User: What is the target?

Expert: It is a Barstar family protein from Cytophagales. The site is mostly helical, mixing acidic side chains with hydrophobic ones. Every effect on binding here comes from a calculation on modelled structures, not from an experiment.

User: The target sequence is MNNLSICIPADFPEEFGVIKIDANKTKTLREFYEVMAEVFEFPDYFGFNLDSFDEMINDLSWIEDEKLAVYFENSESFLVNERNETKIITLLDMLDATCEDWKWMEEVDDELPKKSLLFGFSAGERIQDLLNKLS

The starting minibinder is SRIRRRVDRLLRIAEALIPQLPPSLRKVKMERYRRAERFLRIIEEQRRNGESARKYMRLLQKYAERLEDFIARLRKAIRRARASQ

In silico complex, binder last:
């Protein structure tokens, strides 16, 4: 399954815990960071910006879950109030790279933390266009 | 080895691309570069501690592929930034 995909919740592998998020609650980057901080239980020092998010999502040592899928319902609303499309693409690129880095970590050393992340979006022309721009 | 020389070249390329990014992205991409350097050190340490040559070479090949992906992402980010100027 791709790291970022347009899918339904049932498409995720059975071993993944699925967290459904209403994208109407993530219309801006700030809202996205707030929701992610709640879902992944980020530490209190989280700065609600790209640099801090990168640090948090590549650590995850404070949570017990090993396999998590984040699913955005109502994907037409995902970051819809962000006027700068480049910021949206930058975030999506980071999400994809993070998912890929976690897969690699397990192959390098069995003693490293084992995490697996997937992100899914409900079907829509807008999110399809955004994901196409990653490649 | 041939693959290790490829890895070294790819690391130099990635490091040279990061300063060409918009300032807002340099720290994030440098941190990913530093994480990549740490993983190479782990692979090398495993080899020194007796890991088979076959597994070591397989890990280096995948590492090189991941560096190529990282470089492609850096180049795309640079192009997007220049296009929006």
């Amino acid at each position: 399954m791709n790291n970022l995909s347009i899918c339904i919740p049932a498409d995720f592998p059975e071993e993944f815990g699925v967290i459904k998020i209403d994208a109407n609650k993530t219309k801006t980057l700030r809202e996205f960071y707030e929701v992610m901080a709640e879902v992944f239980e980020f530490p209190d020092y989280f700065g609600f910006n790209l640099d801090s998010f990168d640090e948090m999502i590549n650590d995850l040592s404070w949570i017990e879950d090993e396999k998590l899928a984040v699913y955005f319902e109502n994907s037409e609303s995902f970051l819809v109030n962000e006027r700068n499309e480049t910021k949206i693409i930058t975030l999506l690129d980071m999400l994809d790279a993070t998912c890929e880095d976690w897969k690699w970590m397990e192959e390098v050393d069995d003693e490293l933390p084992k995490k697996s992340l997937l992100f899914g979006f409900s079907a829509g022309e807008r999110i399809q266009d955004l994901l196409n721009k990653l490649s | 080895s041939r693959i290790r020389r490829r890895v070294d070249r790819l690391l130099r390329i990635a490091e040279a691309l990061i300063p060409q990014l918009p300032p807002s992205l340099r720290k994030v991409k440098m941190e990913r570069y530093r994480r990549a350097e740490r993983f190479l050190r782990i692979i090398e340490e495993q080899r020194r501690n007796g890991e088979s040559a076959r597994k070591y070479m397989r890990l280096l090949q995948k590492y090189a592929e991941r560096l190529e992906d990282f470089i492609a992402r850096l180049r795309k980010a640079i192009r997007r930034a220049r296009a929006s100027q």

Each round edits the binder's best sequence so far, the parent sequence. The first puts isoleucine in place of Leu59, which grazes target Trp104, and leucine in place of Arg73, which salt-bridges target Asp93 and Asp96. Does this favour binding or disfavour it?

Expert: It strongly disfavours predicted binding, and no reliable pose emerges. Leucine cannot pair with aspartates, a plausible cause, though either edit could be responsible.

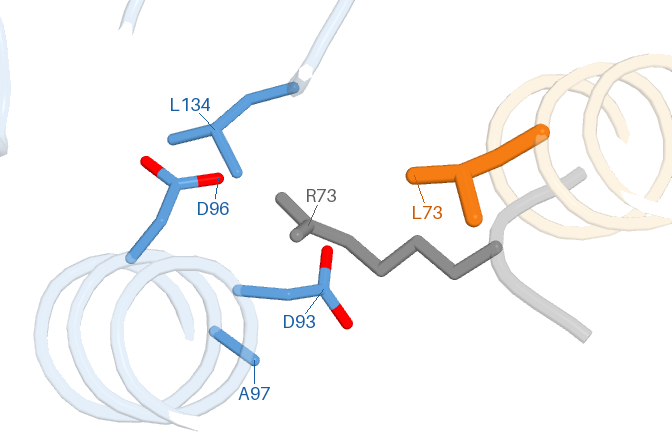
Leucine in place of Arg73 near target Asp93 and Asp96, with the old side chain gray, the new orange and target residues blue. Here and below, any dashes link polar atoms that lie close in one sampled model; the text counts only contacts that most of the models share.

User: What happens to binding with methionine in place of Glu31, which brushes target Asp54?

Expert: Predicted binding weakens. Methionine packs against target Asp51, Asp54 and Met94, but the pose shifts and binder Val28 loses target Leu50 and Asp51. The new packing may displace the helix.

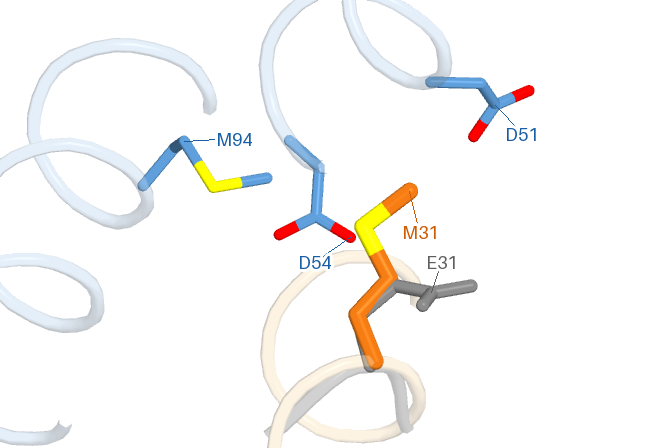
Methionine in place of Glu31 near target Asp51, Asp54 and Met94, with the old binder overlaid on the new pose.

User: Take arginine in place of Phe39, tyrosine in place of Lys62 and tryptophan in place of Arg80. Phe39 rests on target Trp104 and Met105, Lys62 salt-bridges target Glu107, and Arg80 lies against target Ile89. Does the binder become less sticky?

Expert: No, it is predicted to be about equally sticky, so the parent sequence stays. Arg39 makes little contact, while Tyr62 meets target Trp104 and Val108, and Trp80 meets target Ile89, Asp93 and Leu134. Gains and losses may cancel.

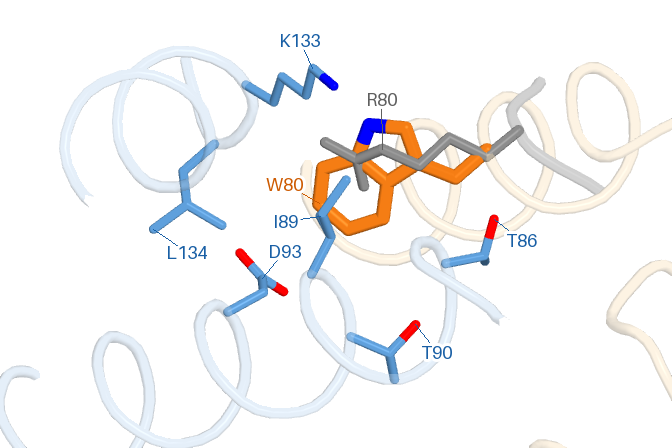
Tryptophan in place of Arg80 near target Ile89, Asp93 and Leu134.

User: Is binding favoured by glutamate in place of Leu59 and asparagine in place of Lys62, both beside target Trp104 and Glu107?

Expert: It is heavily disfavoured in the prediction, with no dependable pose. Both rounds that change Leu59 end this way, which casts suspicion on that position, but neither isolates it.

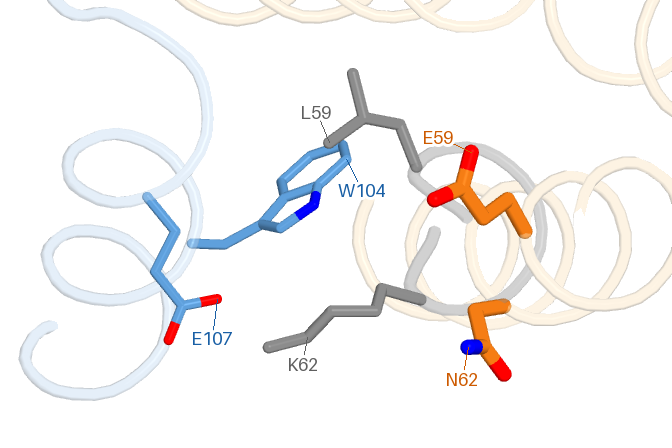
Asparagine in place of Lys62 and glutamate in place of Leu59, near target Trp104 and Glu107.

User: What happens with valine in place of Leu25, which skims target Leu50 and Thr90, and serine in place of Lys62, the partner of target Glu107?

Expert: Predicted binding improves, and both edits are kept. Val25 still only skims its neighbours and Ser62 gives up the salt bridge, so the contacts don't explain the gain.

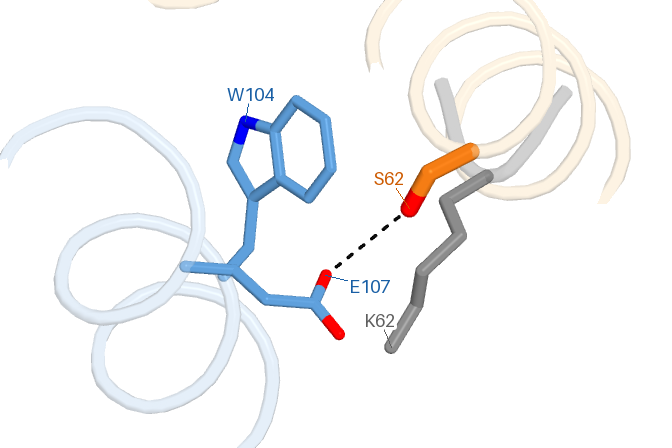
Serine in place of Lys62 near target Trp104 and Glu107.

User: With tyrosine in place of Lys29, which salt-bridges target Asp93, does the binder become less sticky?

Expert: No, it is predicted to be stickier, and the edit carries forward. Tyrosine hydrogen-bonds to Asp93, and binder Lys27 gains a salt bridge to target Asp51, though binder Arg66 loses its bonds to target Glu100. A rigid ring may hold the polar contact more steadily than flexible lysine.

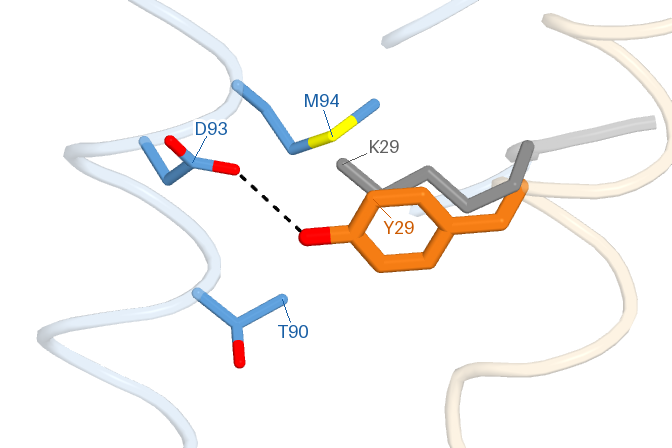
Tyrosine in place of Lys29 near target Thr90, Asp93 and Met94.

User: Neither Ser24 nor Ser84 of the binder makes steady contact. Do aspartate in place of Ser24 and glutamine in place of Ser84 favour binding?

Expert: They favour it in the model, and both stay. Asp24 hydrogen-bonds to target Asn84 and lies against target Lys87, while Gln84 grazes target Glu85 and Thr86. These edge contacts may help, though the credit cannot be divided.

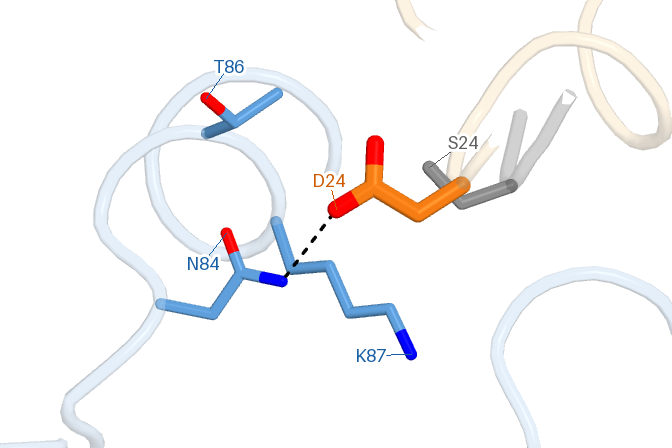
Aspartate in place of Ser24 near target Asn84, Thr86 and Lys87.

User: What happens with glycine in place of both Lys27 and Glu31, and alanine in place of Tyr63? Lys27 salt-bridges target Asp51, Glu31 has no steady partner, and Tyr63 leans on target Trp104.

Expert: Computed binding improves, giving a new parent sequence. The small residues make only faint contact, but binder Val28 gains target Met94, and binder Arg32 gains packing on target Ala97 and Asp101. Less bulk may let the helices settle closer.

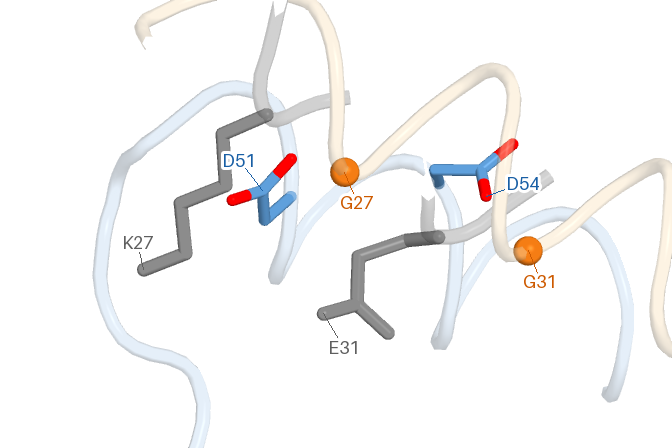
Glycine in place of Lys27 and Glu31, near target Asp51 and Asp54.

User: Next is glutamate in place of Arg9, which has no steady partner, and isoleucine in place of Arg66, which salt-bridges target Glu100 and Glu107 and rests on target Trp104. Is the binder less sticky?

Expert: Yes, less sticky by prediction. Glu9 stays out of contact, and Ile66 keeps only Trp104. The lost charge pairs are the likeliest cause, although the edits come together.

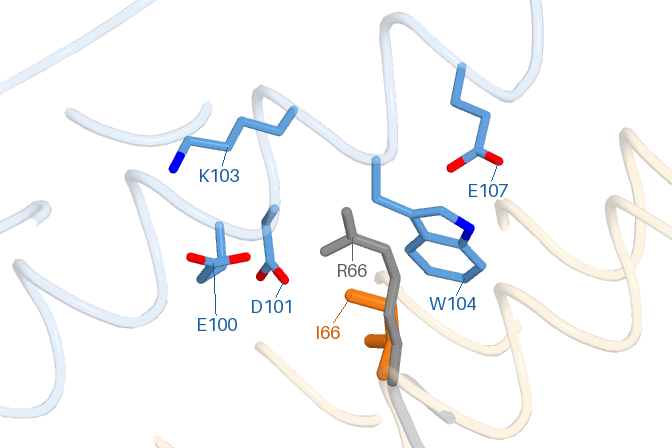
Isoleucine in place of Arg66 near target Glu100, Trp104 and Glu107.

User: Consider aspartate in place of Pro23, glutamine in place of Arg32 and lysine in place of Phe39. Pro23 has no steady contact, Arg32 salt-bridges target Asp101, and Phe39 covers target Trp104 and Met105. Is binding favoured?

Expert: It is favoured in the prediction, and all three are kept. Asp23 has no partner, Gln32 rests on target Ala97, and Lys39 takes over the bridge to Asp101 while lying along target Trp104, Met105 and Val108. Its hydrocarbon stem and charged tip seem to suit this mixed patch, though the earlier arginine hardly engages it and no edit is isolated.

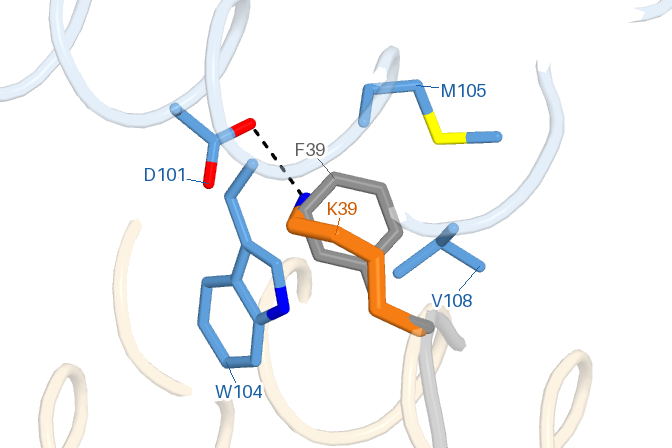
Lysine in place of Phe39 near target Asp101, Trp104, Met105 and Val108.

User: What happens with isoleucine in place of Asp24, which now just brushes target Leu50?

Expert: Nothing really; predicted binding is roughly unchanged, and Asp24 stays. Isoleucine only grazes target Leu50 and Asn84, so this loop position now seems peripheral.

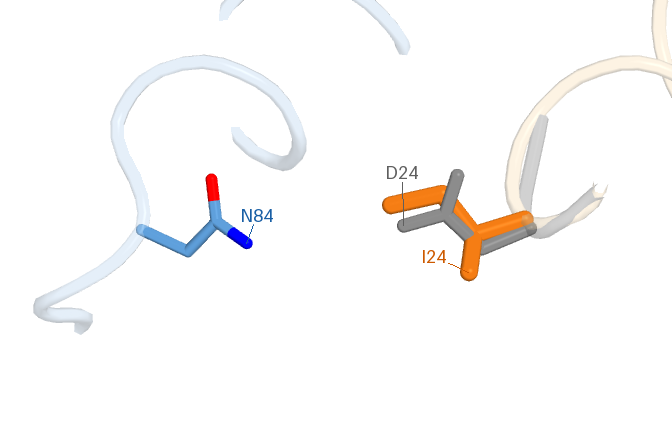
Isoleucine in place of Asp24 near target Asn84.

User: Take serine in place of Asp24, leucine in place of Arg66 and glutamate in place of Gln84. Asp24 and Gln84 make only light contact, while Arg66 pairs with target Glu100 and Glu107. Is the binder less sticky?

Expert: Yes, it is predicted to be far less sticky. Ser24 has no steady partner, Glu84 hydrogen-bonds to target Thr86, and Leu66 retains only target Trp104. As with isoleucine, losing arginine's bridges is the probable but unproven cause.

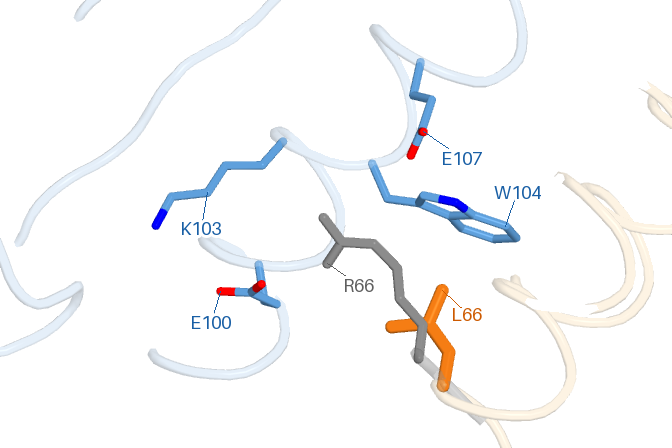
Leucine in place of Arg66 near target Glu100, Trp104 and Glu107.

User: Does lysine in place of Gly27, which skims target Asp51, favour binding or disfavour it?

Expert: Neither, the model suggests, so glycine stays. Lysine lies against Asp51 without a salt bridge. The earlier gain therefore probably owes little to trimming this position.

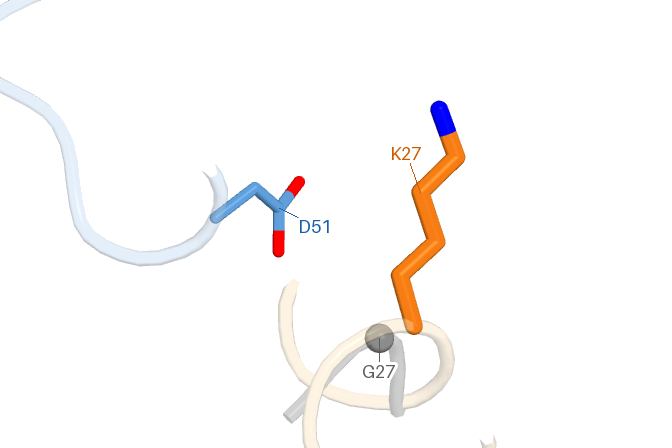
Lysine in place of Gly27 near target Asp51.

User: What happens with threonine in place of Val25, glycine in place of Ile43 and leucine in place of Ala63? The old residues rest on target Thr90, Val108 and Trp104, respectively.

Expert: Predicted binding gets much weaker. Thr25 keeps its contact, but Gly43 and Leu63 lose theirs, and binder Ala36 leaves Trp104. Packing around that tryptophan appears disrupted, with no single edit clearly to blame.

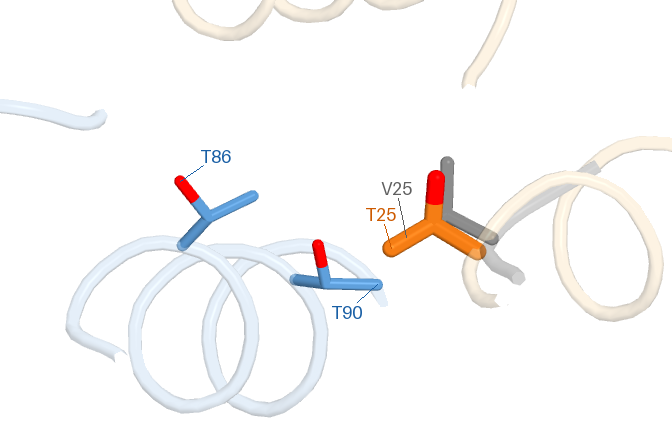
Threonine in place of Val25 near target Thr86 and Thr90.

User: Is the binder less sticky with phenylalanine in place of Tyr29, which hydrogen-bonds to target Asp93, and serine in place of Lys39, which spans target Asp101, Trp104, Met105 and Val108?

Expert: Yes, less sticky in the model. Phe29 lacks the hydroxyl for that bond, and Ser39 reaches only Trp104, hydrogen-bonding to it. Either loss could account for the drop.

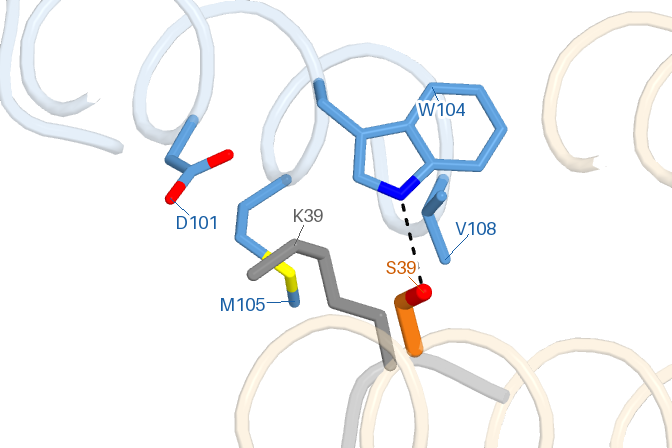
Serine in place of Lys39 near target Asp101, Trp104, Met105 and Val108.

User: Does isoleucine in place of Val25, which sits on target Thr90, favour binding?

Expert: It seems to make no real difference to predicted binding, so valine stays. Isoleucine makes the same contact, and its extra carbon apparently adds little.

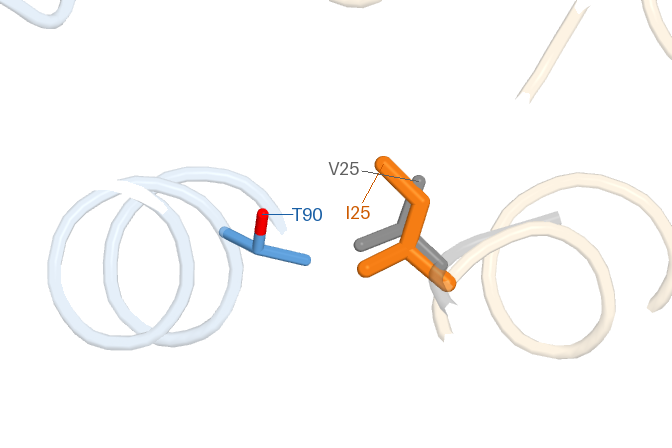
Isoleucine in place of Val25 near target Thr90.

User: Which design is best overall?

Expert: The parent sequence from round ten, predicted to bind far better than the start, with a confidently modelled interface: SRIRRRVDRLLRIAEALIPQLPDDVRGVYMGQYRRAERKLRIIEEQRRNGESARKYMRLLQSAAERLEDFIARLRKAIRRARAQQ

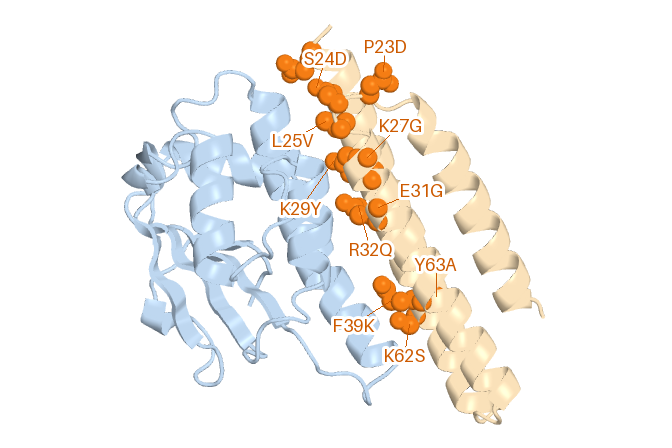
The final complex, with the target pale blue, the binder pale orange and side chains that differ from the start as orange spheres.

User: What does this target want from a binder?

Expert: The predictions favour long, positive side chains reaching its acids: binder Arg73 to target Asp93 and Asp96, Arg66 to Glu100 and Glu107, and Lys39 to Asp101. Binder Arg35 and Arg80 add bridges to target Asp54 and Asp93, and binder Tyr29 offers Asp93 a hydroxyl.

They also favour close hydrophobic packing: binder Val28 on target Leu50 and Met94, binder Ala36 and Ala63 on target Trp104, and binder Ile42 and Ile43 on target Val108. Small residues appear to suit binder positions 31, 62 and 63, while 24, 25 and 27 tolerate some variation.

They argue against methionine at binder position 31 and, less certainly because those edits come in groups, against hydrophobic replacements for Arg66 or Arg73, changing Leu59, or shortening Lys39 or Ile43.